The starting design is an antibody Fv that sits over a short helix and the adjoining loop of bacterial 3-dehydroquinate dehydratase, with CDR-H2 reaching across to neighbouring helices.

Target sequence: MKKIAILNGPNLDRLGKREPEIYGHTTLADLEASLRAEFASTAELDFFQSNHEGALIDKIAVLADAKFDGIVINGAALTHTSVALRDALAGAHLPTVEVHISNIYKREEFRHTSLTAPIALAVISGLGLEGYFAAIRFLLKR

Starting design: VH: QVQLVQSGAEVKKPGASVKVSCKAFGYTFTDSETHWVRQAPGQGLEWVGWINMFIPVARYAQKFQGRVTMTRDTSISTAYMELSRLRSDDTAVYYCARFSLDLGGALGSWGQGTMVTVSS VL: DIQMTQSPSSVSASVGDRVTIACQASQYVEKYLNWYQQRPGKAPQLLIYAASSLASGVPSRFSGSGSGTDFTLTINSLQPEDFATYYCQQSYSSYSTFGGGTKLEIK

Modelled complex:
Amino acid sequence: MKKIAILNGPNLDRLGKREPEIYGHTTLADLEASLRAEFASTAELDFFQSNHEGALIDKIAVLADAKFDGIVINGAALTHTSVALRDALAGAHLPTVEVHISNIYKREEFRHTSLTAPIALAVISGLGLEGYFAAIRFLLKR
Amino acid sequence: QVQLVQSGAEVKKPGASVKVSCKAFGYTFTDSETHWVRQAPGQGLEWVGWINMFIPVARYAQKFQGRVTMTRDTSISTAYMELSRLRSDDTAVYYCARFSLDLGGALGSWGQGTMVTVSS
Amino acid sequence: DIQMTQSPSSVSASVGDRVTIACQASQYVEKYLNWYQQRPGKAPQLLIYAASSLASGVPSRFSGSGSGTDFTLTINSLQPEDFATYYCQQSYSSYSTFGGGTKLEIK
């Protein structure tokens, strides 16, 4: 089975607990359970969330060393600010899809630029939690 | 304008199950929750639960755990609520309502209600 | 579960009166407190969301205030169409709850 990592950046551990007007009440744990159920026979999924830039960078190195087949990443705020995260993804040489739950182009100007998008195969924005499902399906059919 | 249309009234015996449908018109629903709320005759509103219309994740009030199942069919924009092992105190009007992100998570649109009567 | 306590359970008032309805949450709900109006035989309708924001089409005689645990709905200068039942609801938790309702009757 292909090994796909799902990485979530800062504050996504609060999904479903804060800002219900943006994200509703579905939690990160709910999403993980749904993804495991959907892909149980087709993929080995590895989930990681951190508020810490360095922890995400270290995780990406582990995934590269373990020869993972792909990365789905929602960098949250680090998407817009972190050259270090971008460089880690680039150096890992793993197929990567970037996801965003909201449509970042309808939000503040500072969210309209992604530092990690240039290293990704695709960017999915504004499809809610389906973006995670679509990203995994894409990586599995490569 | 969002419109929610529910299935018709049902009469059931104790121990049976009922499945109520709620079809949405006039919006995309990919990131919306559908909530179910019931009201027994002469009583207040009682929250039953919600289902996410895109990802089949649901939450049920403790009172209904083990007896209620919420599902959806996104191809026809329809949510369902099934309540099993019915008893007479399940007699109520059952409403579906749309969780509205643009309204701070309030229930902005309501179906017309489905009367479920449980009698021996 | 977050318990929602509404008071009073009923109130009699005349056209033109000012009415205040209270809602208290057993736990902090920030601003995620909503108010609904239900006329007899009809589905509830949203009046106020996020404690104080009027829903589209709601007359300005309705107002909401509060945050945290204590919330108030105020109706200034009651009109004949305002005689209905009012419910508060918290949408803070993934397990939502309603208050017991306040029936507003014509005196």

Binder residues carry the prefix HC (heavy chain) or LC (light chain) and are numbered sequentially along each chain; unprefixed residues belong to the target. All structures and effects on binding are computed, and none has been tested by experiment.

Target H25 is hydrogen-bonded by HC E33 and the backbone of LC S91, and flanked by HC W50, HC F99 and LC S94. On one side, LC Y32 and HC L101 meet E21. On the other, HC N52 hydrogen-bonds to T26, HC R59 forms a salt bridge with D30, and HC I55 rests against L31, S34, L129 and F133.

## Design 1: HC W50S/L101N

Small polar residues replace HC W50, which lies against H25, and HC L101, which lies against E21. The modelled interaction gets much weaker, and no reliable pose emerges. Lost nonpolar packing is a likely cause, though the changes cannot be separated.

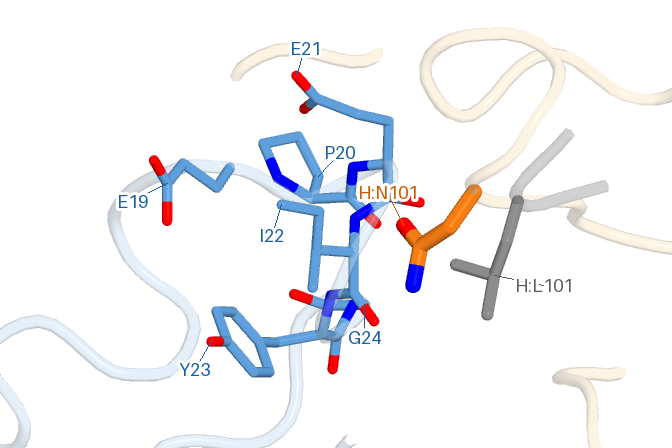
HC L101N laid onto the earlier pose beside target E19 to G24, with the old side chain gray, the new one orange and target residues blue. Each close-up shows one of several predicted models, with close polar atoms joined by dashes; the description keeps to bonds found in a majority of the models.

## Design 2: LC Y92L

Leucine replaces LC Y92, a CDR-L3 residue that only grazes H25. This strengthens the modelled interaction, and the design becomes the current lead. LC L92 packs against P20 while its backbone hydrogen-bonds to H25, suggesting that the smaller side chain lets the loop settle more snugly.

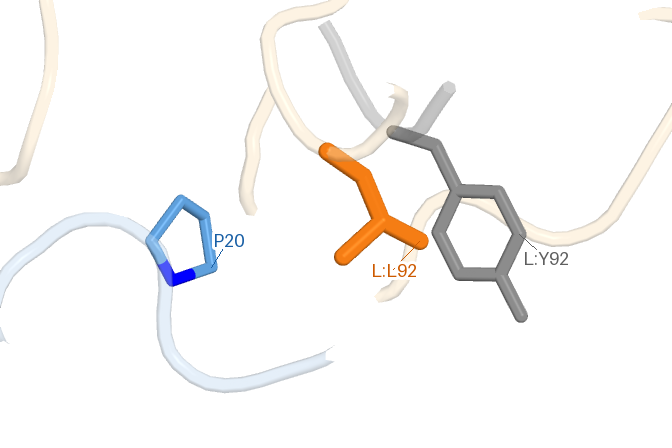
LC Y92L beside target P20.

## Design 3: HC E33K/I55H, LC Y32F/S94K

HC E33 and LC S94 contact H25, HC I55 covers L31, L129 and F133, and LC Y32 meets P20 and E21. With all four changed, the modelled interaction is far weaker. The pose is uncertain, but charge reversal beside H25 and added polarity on a hydrophobic patch are both plausible causes.

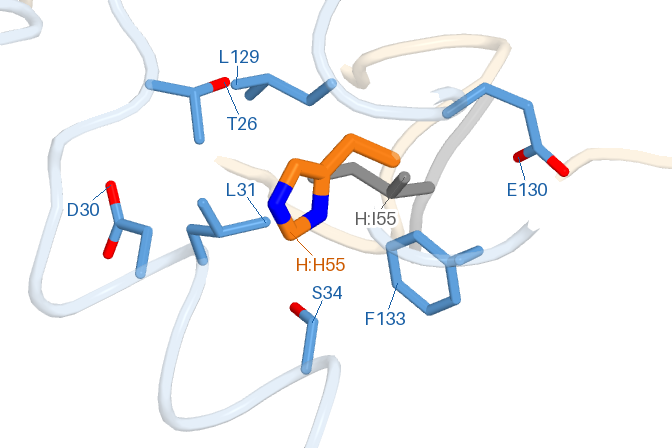
HC I55H laid onto the earlier pose near target L31, L129 and F133.

## Design 4: HC S32R/W50V/N52G/R59K

These changes affect the slight contact of HC S32 with G24, the packing of HC W50 on H25, and the bonds from HC N52 to T26 and HC R59 to D30. The modelled interaction weakens sharply, leaving no dependable pose. Lysine keeps the charge, but valine and glycine probably strip support from the target loop.

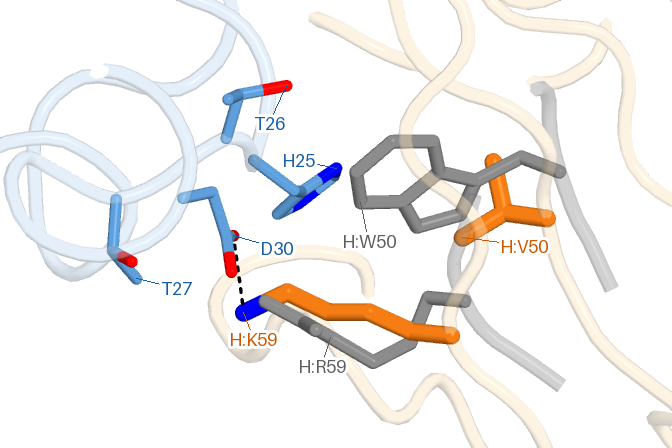
HC W50V/R59K near target H25, T26 and D30.

## Design 5: HC F99L, LC S94A

HC F99, spanning P20, G24 and H25, becomes leucine, while LC S94, beside H25, becomes alanine. The modelled interaction holds steady, and neither change is kept. Alanine still contacts H25, but leucine scarcely reaches the target and LC L92 leaves P20. New packing of HC F54 on E130 may compensate.

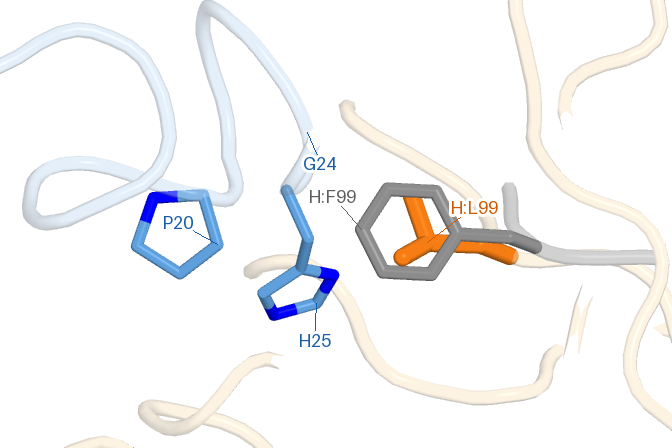
HC F99L beside target P20, G24 and H25.

## Design 6: HC F99L/G105A, LC K31I/L92Y

HC F99 again becomes leucine, and LC L92, on P20 and H25, reverts to tyrosine. Alanine and isoleucine replace HC G105 and LC K31, which both brush E21. The modelled interaction is about as strong as before, so design 2 stays. HC A105 gains packing on P20, perhaps offsetting contacts that fade at the other changed positions.

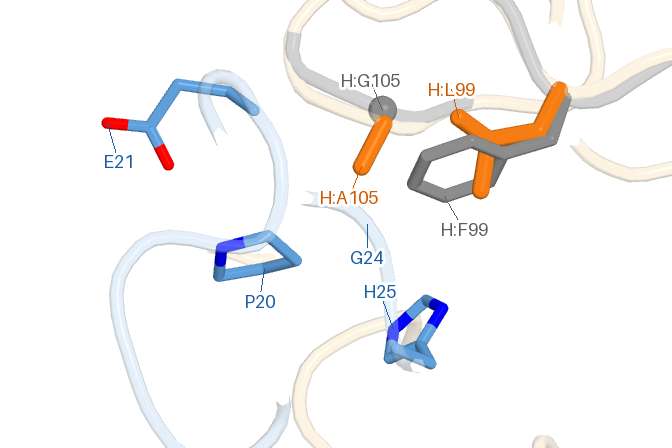
HC F99L/G105A near target P20, E21 and H25.

## Design 7: LC Y32N

Asparagine replaces LC Y32, which covers P20 and E21 and hydrogen-bonds to the latter. Little happens to the strength of the modelled interaction, and the change is dropped. The E21 hydrogen bond survives and HC F54 gains E130, so the ring appears dispensable in this setting.

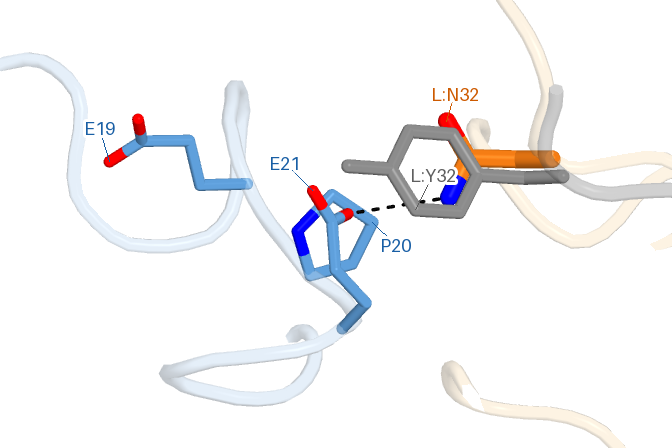
LC Y32N beside target E19, P20 and E21.

## Design 8: HC G105Y

HC G105, in marginal contact with E21, becomes tyrosine. The modelled interaction gets weaker. Without a trustworthy pose the reason is tentative, but a large ring may not fit between CDR-H3 and the target helix.

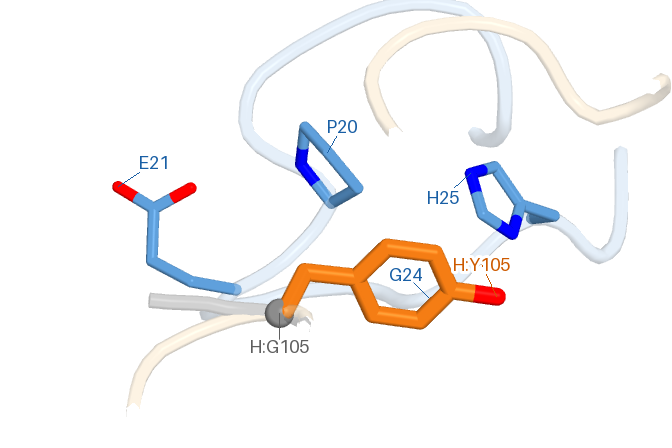
HC G105Y near target P20 and E21.

## Design 9: HC V57N

HC V57, resting on T26 and D30, is changed to asparagine. A weaker modelled interaction results, although the amide keeps both contacts and adds hydrogen bonds to them. The contacts do not explain this; the cost of taking a polar group out of water might.

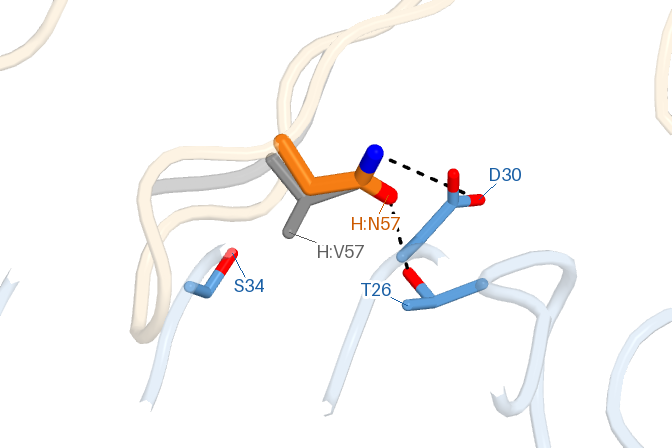
HC V57N beside target T26, D30 and S34.

## Design 10: HC I55E, LC Y32N

Glutamate replaces HC I55 against L31, L129 and F133, and asparagine again replaces LC Y32 at P20 and E21. The modelled interaction becomes much weaker, with no credible pose. Since LC Y32N alone is tolerated, suspicion falls on placing a negative charge on a hydrophobic patch near E130.

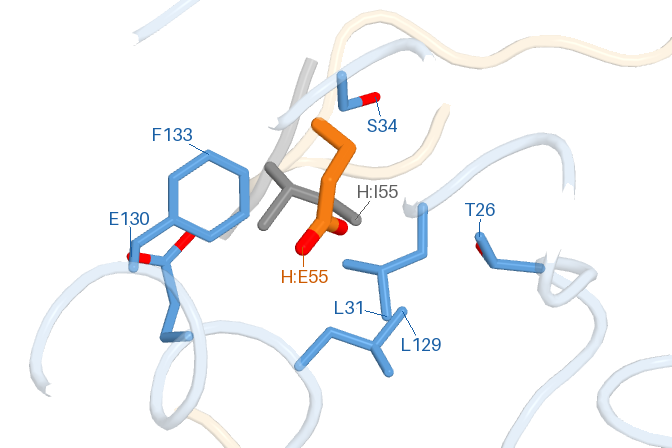
HC I55E near target L31, L129, E130 and F133.

## Design 11: HC E33H

Histidine replaces HC E33, which hydrogen-bonds to both the backbone and side chain of H25. This alone greatly weakens the modelled interaction, and the binder cannot be placed with confidence. An imidazole probably cannot reproduce the way the carboxylate accepts these bonds.

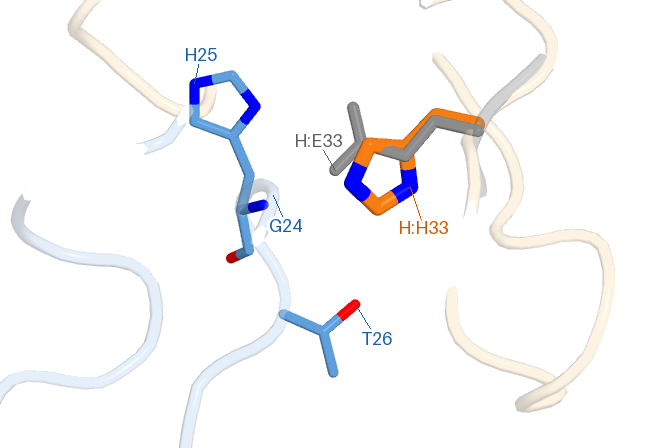
HC E33H beside target G24, H25 and T26.

## Design 12: HC S32I/I55L/G105A, LC A55Q

Of the residues changed, HC I55 sits on L31, L129 and F133, HC S32 and HC G105 skim G24 and E21 respectively, and LC A55 makes no lasting contact. The modelled interaction gets stronger, making this the current lead.

HC A105 packs on P20 and E21, HC L55 retains L129 and F133, and HC F54 gains E130. HC I32 stays peripheral and LC Q55 stays off the target. A better fit of the alanine and leucine is plausible, though no change is isolated here.

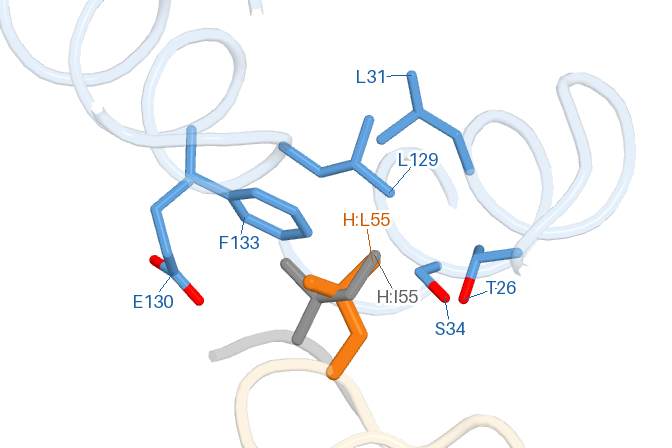
HC I55L near target L129, E130 and F133.

## Design 13: HC P56G, LC S94A

Glycine replaces HC P56, which hardly touches S34, and alanine replaces LC S94 against H25. The modelled interaction strengthens, and both changes pass into the current lead.

LC A94 keeps its H25 contact. HC G56 has no steady contact itself, but HC F29 now reaches L127, HC F54 reaches F133 and HC L55 reaches T26. Removing proline's backbone constraint may let CDR-H2 reseat, although the alanine could also contribute.

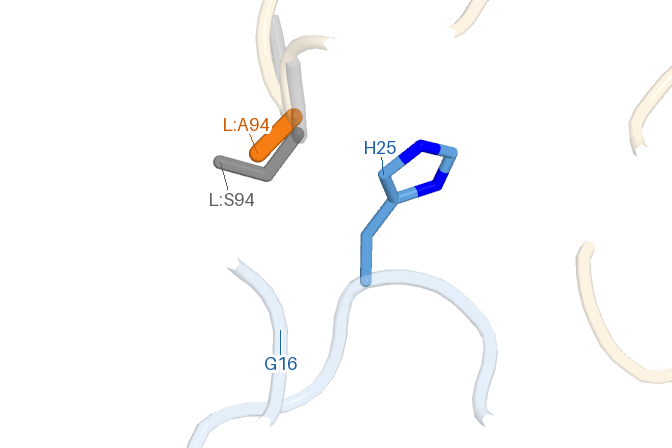
LC S94A near target G16 and H25.

## Design 14: HC L55I

HC L55, lying on T26, L129 and F133, returns to isoleucine. The modelled interaction is weaker. Isoleucine gains packing and a backbone hydrogen bond at S34 but loses T26, while HC F54 loses F133. Branching next to the backbone seems to suit this patch less well than leucine's shape.

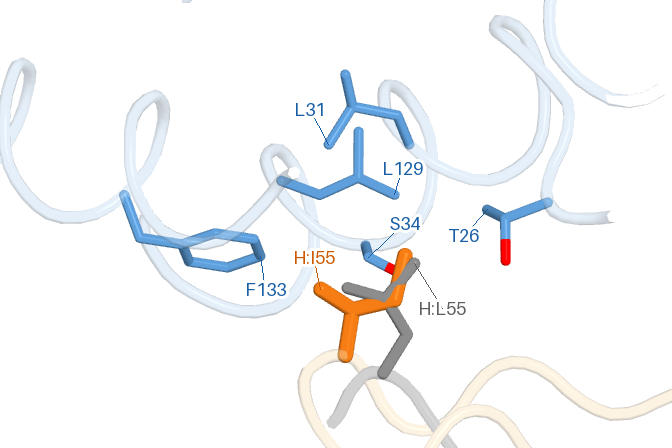
HC L55I beside target T26, S34, L129 and F133.

## Design 15: HC I32S/L101F

HC I32, at the edge of Y23 and G24, reverts to serine, and HC L101, on E21 and I22, becomes phenylalanine. With the modelled interaction essentially unchanged, the current lead stands. The ring extends to G24 while HC F29 loses L127, so gain and loss may cancel.

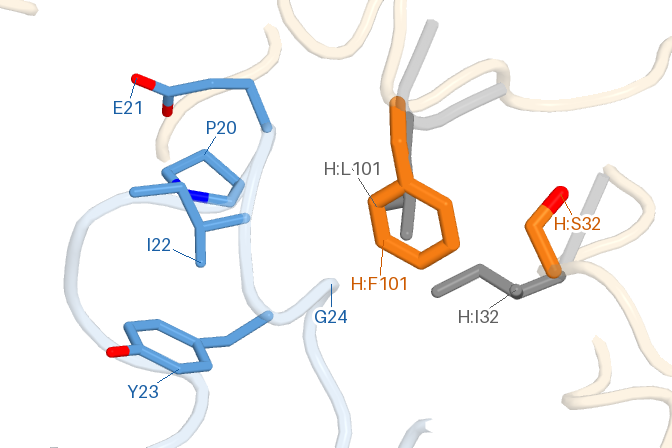
HC I32S/L101F beside target P20 to G24.

## Design 16: HC A105V

Valine replaces HC A105 against P20 and E21. The modelled interaction weakens. Valine keeps those contacts, but HC F99 loses P20 and H25, and LC K31 loses its salt bridge to E21. The extra bulk probably displaces its neighbours, consistent with the result for tyrosine here.

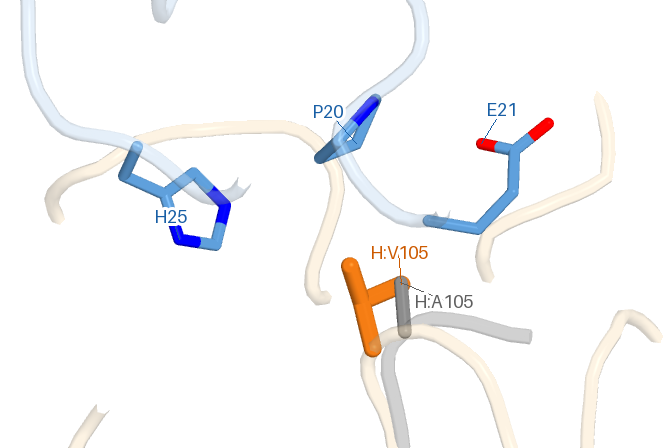
HC A105V near target P20, E21 and H25.

## Design 17: HC L55I, LC A94S

HC L55, on T26, L129 and F133, and LC A94, on H25, both revert to their starting residues. Together they give a weaker modelled interaction. Serine still contacts H25, whereas isoleucine again loses T26, which points to HC L55I as in design 14.

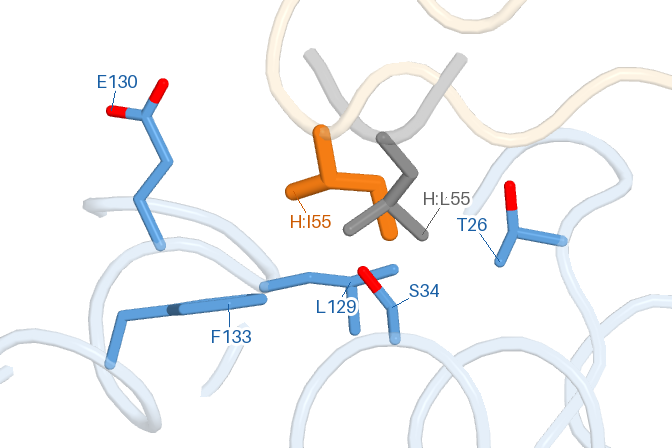
HC L55I near target T26, L129 and F133.

## The final design and what the target favours

Design 13 is the best overall, with a far stronger modelled interaction than the start. It carries HC S32I/I55L/P56G/G105A and LC A55Q/Y92L/S94A.

Final design: VH: QVQLVQSGAEVKKPGASVKVSCKAFGYTFTDIETHWVRQAPGQGLEWVGWINMFLGVARYAQKFQGRVTMTRDTSISTAYMELSRLRSDDTAVYYCARFSLDLGAALGSWGQGTMVTVSS VL: DIQMTQSPSSVSASVGDRVTIACQASQYVEKYLNWYQQRPGKAPQLLIYAASSLQSGVPSRFSGSGSGTDFTLTINSLQPEDFATYYCQQSLSAYSTFGGGTKLEIK

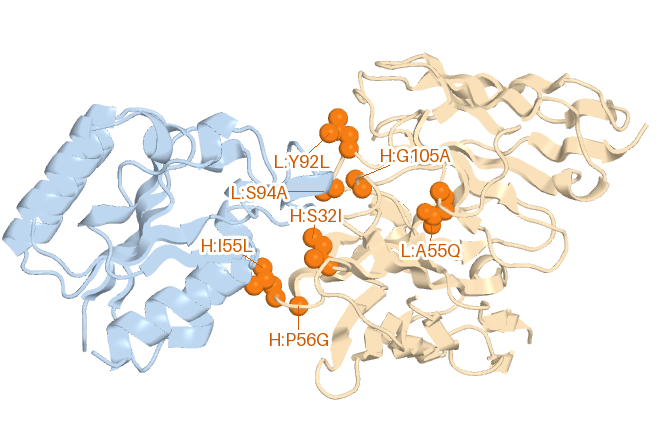
The final complex, with the target pale blue, the binder pale orange and side chains that differ from the start as orange spheres.

The predictions favour enclosing H25, with a carboxylate at HC 33, backbone hydrogen bonds from CDR-L3 and probably a large aromatic at HC 50. Around P20 and E21, they favour leucine at LC 92, a side chain as small as alanine at HC 105, and polar partners for E21, with either tyrosine or asparagine serving at LC 32. The L129 and F133 patch suits leucine at HC 55, supported by HC F54 and perhaps by a flexible glycine at HC 56. T26 and D30 are met by HC N52 and HC R59, neither tested alone, beside a nonpolar HC V57.

The models argue against histidine or lysine at HC 33, polar or charged residues at HC 55, asparagine at HC 57 and bulk at HC 105. Shrinking HC W50 also looks unfavourable, though it is only tried alongside other changes.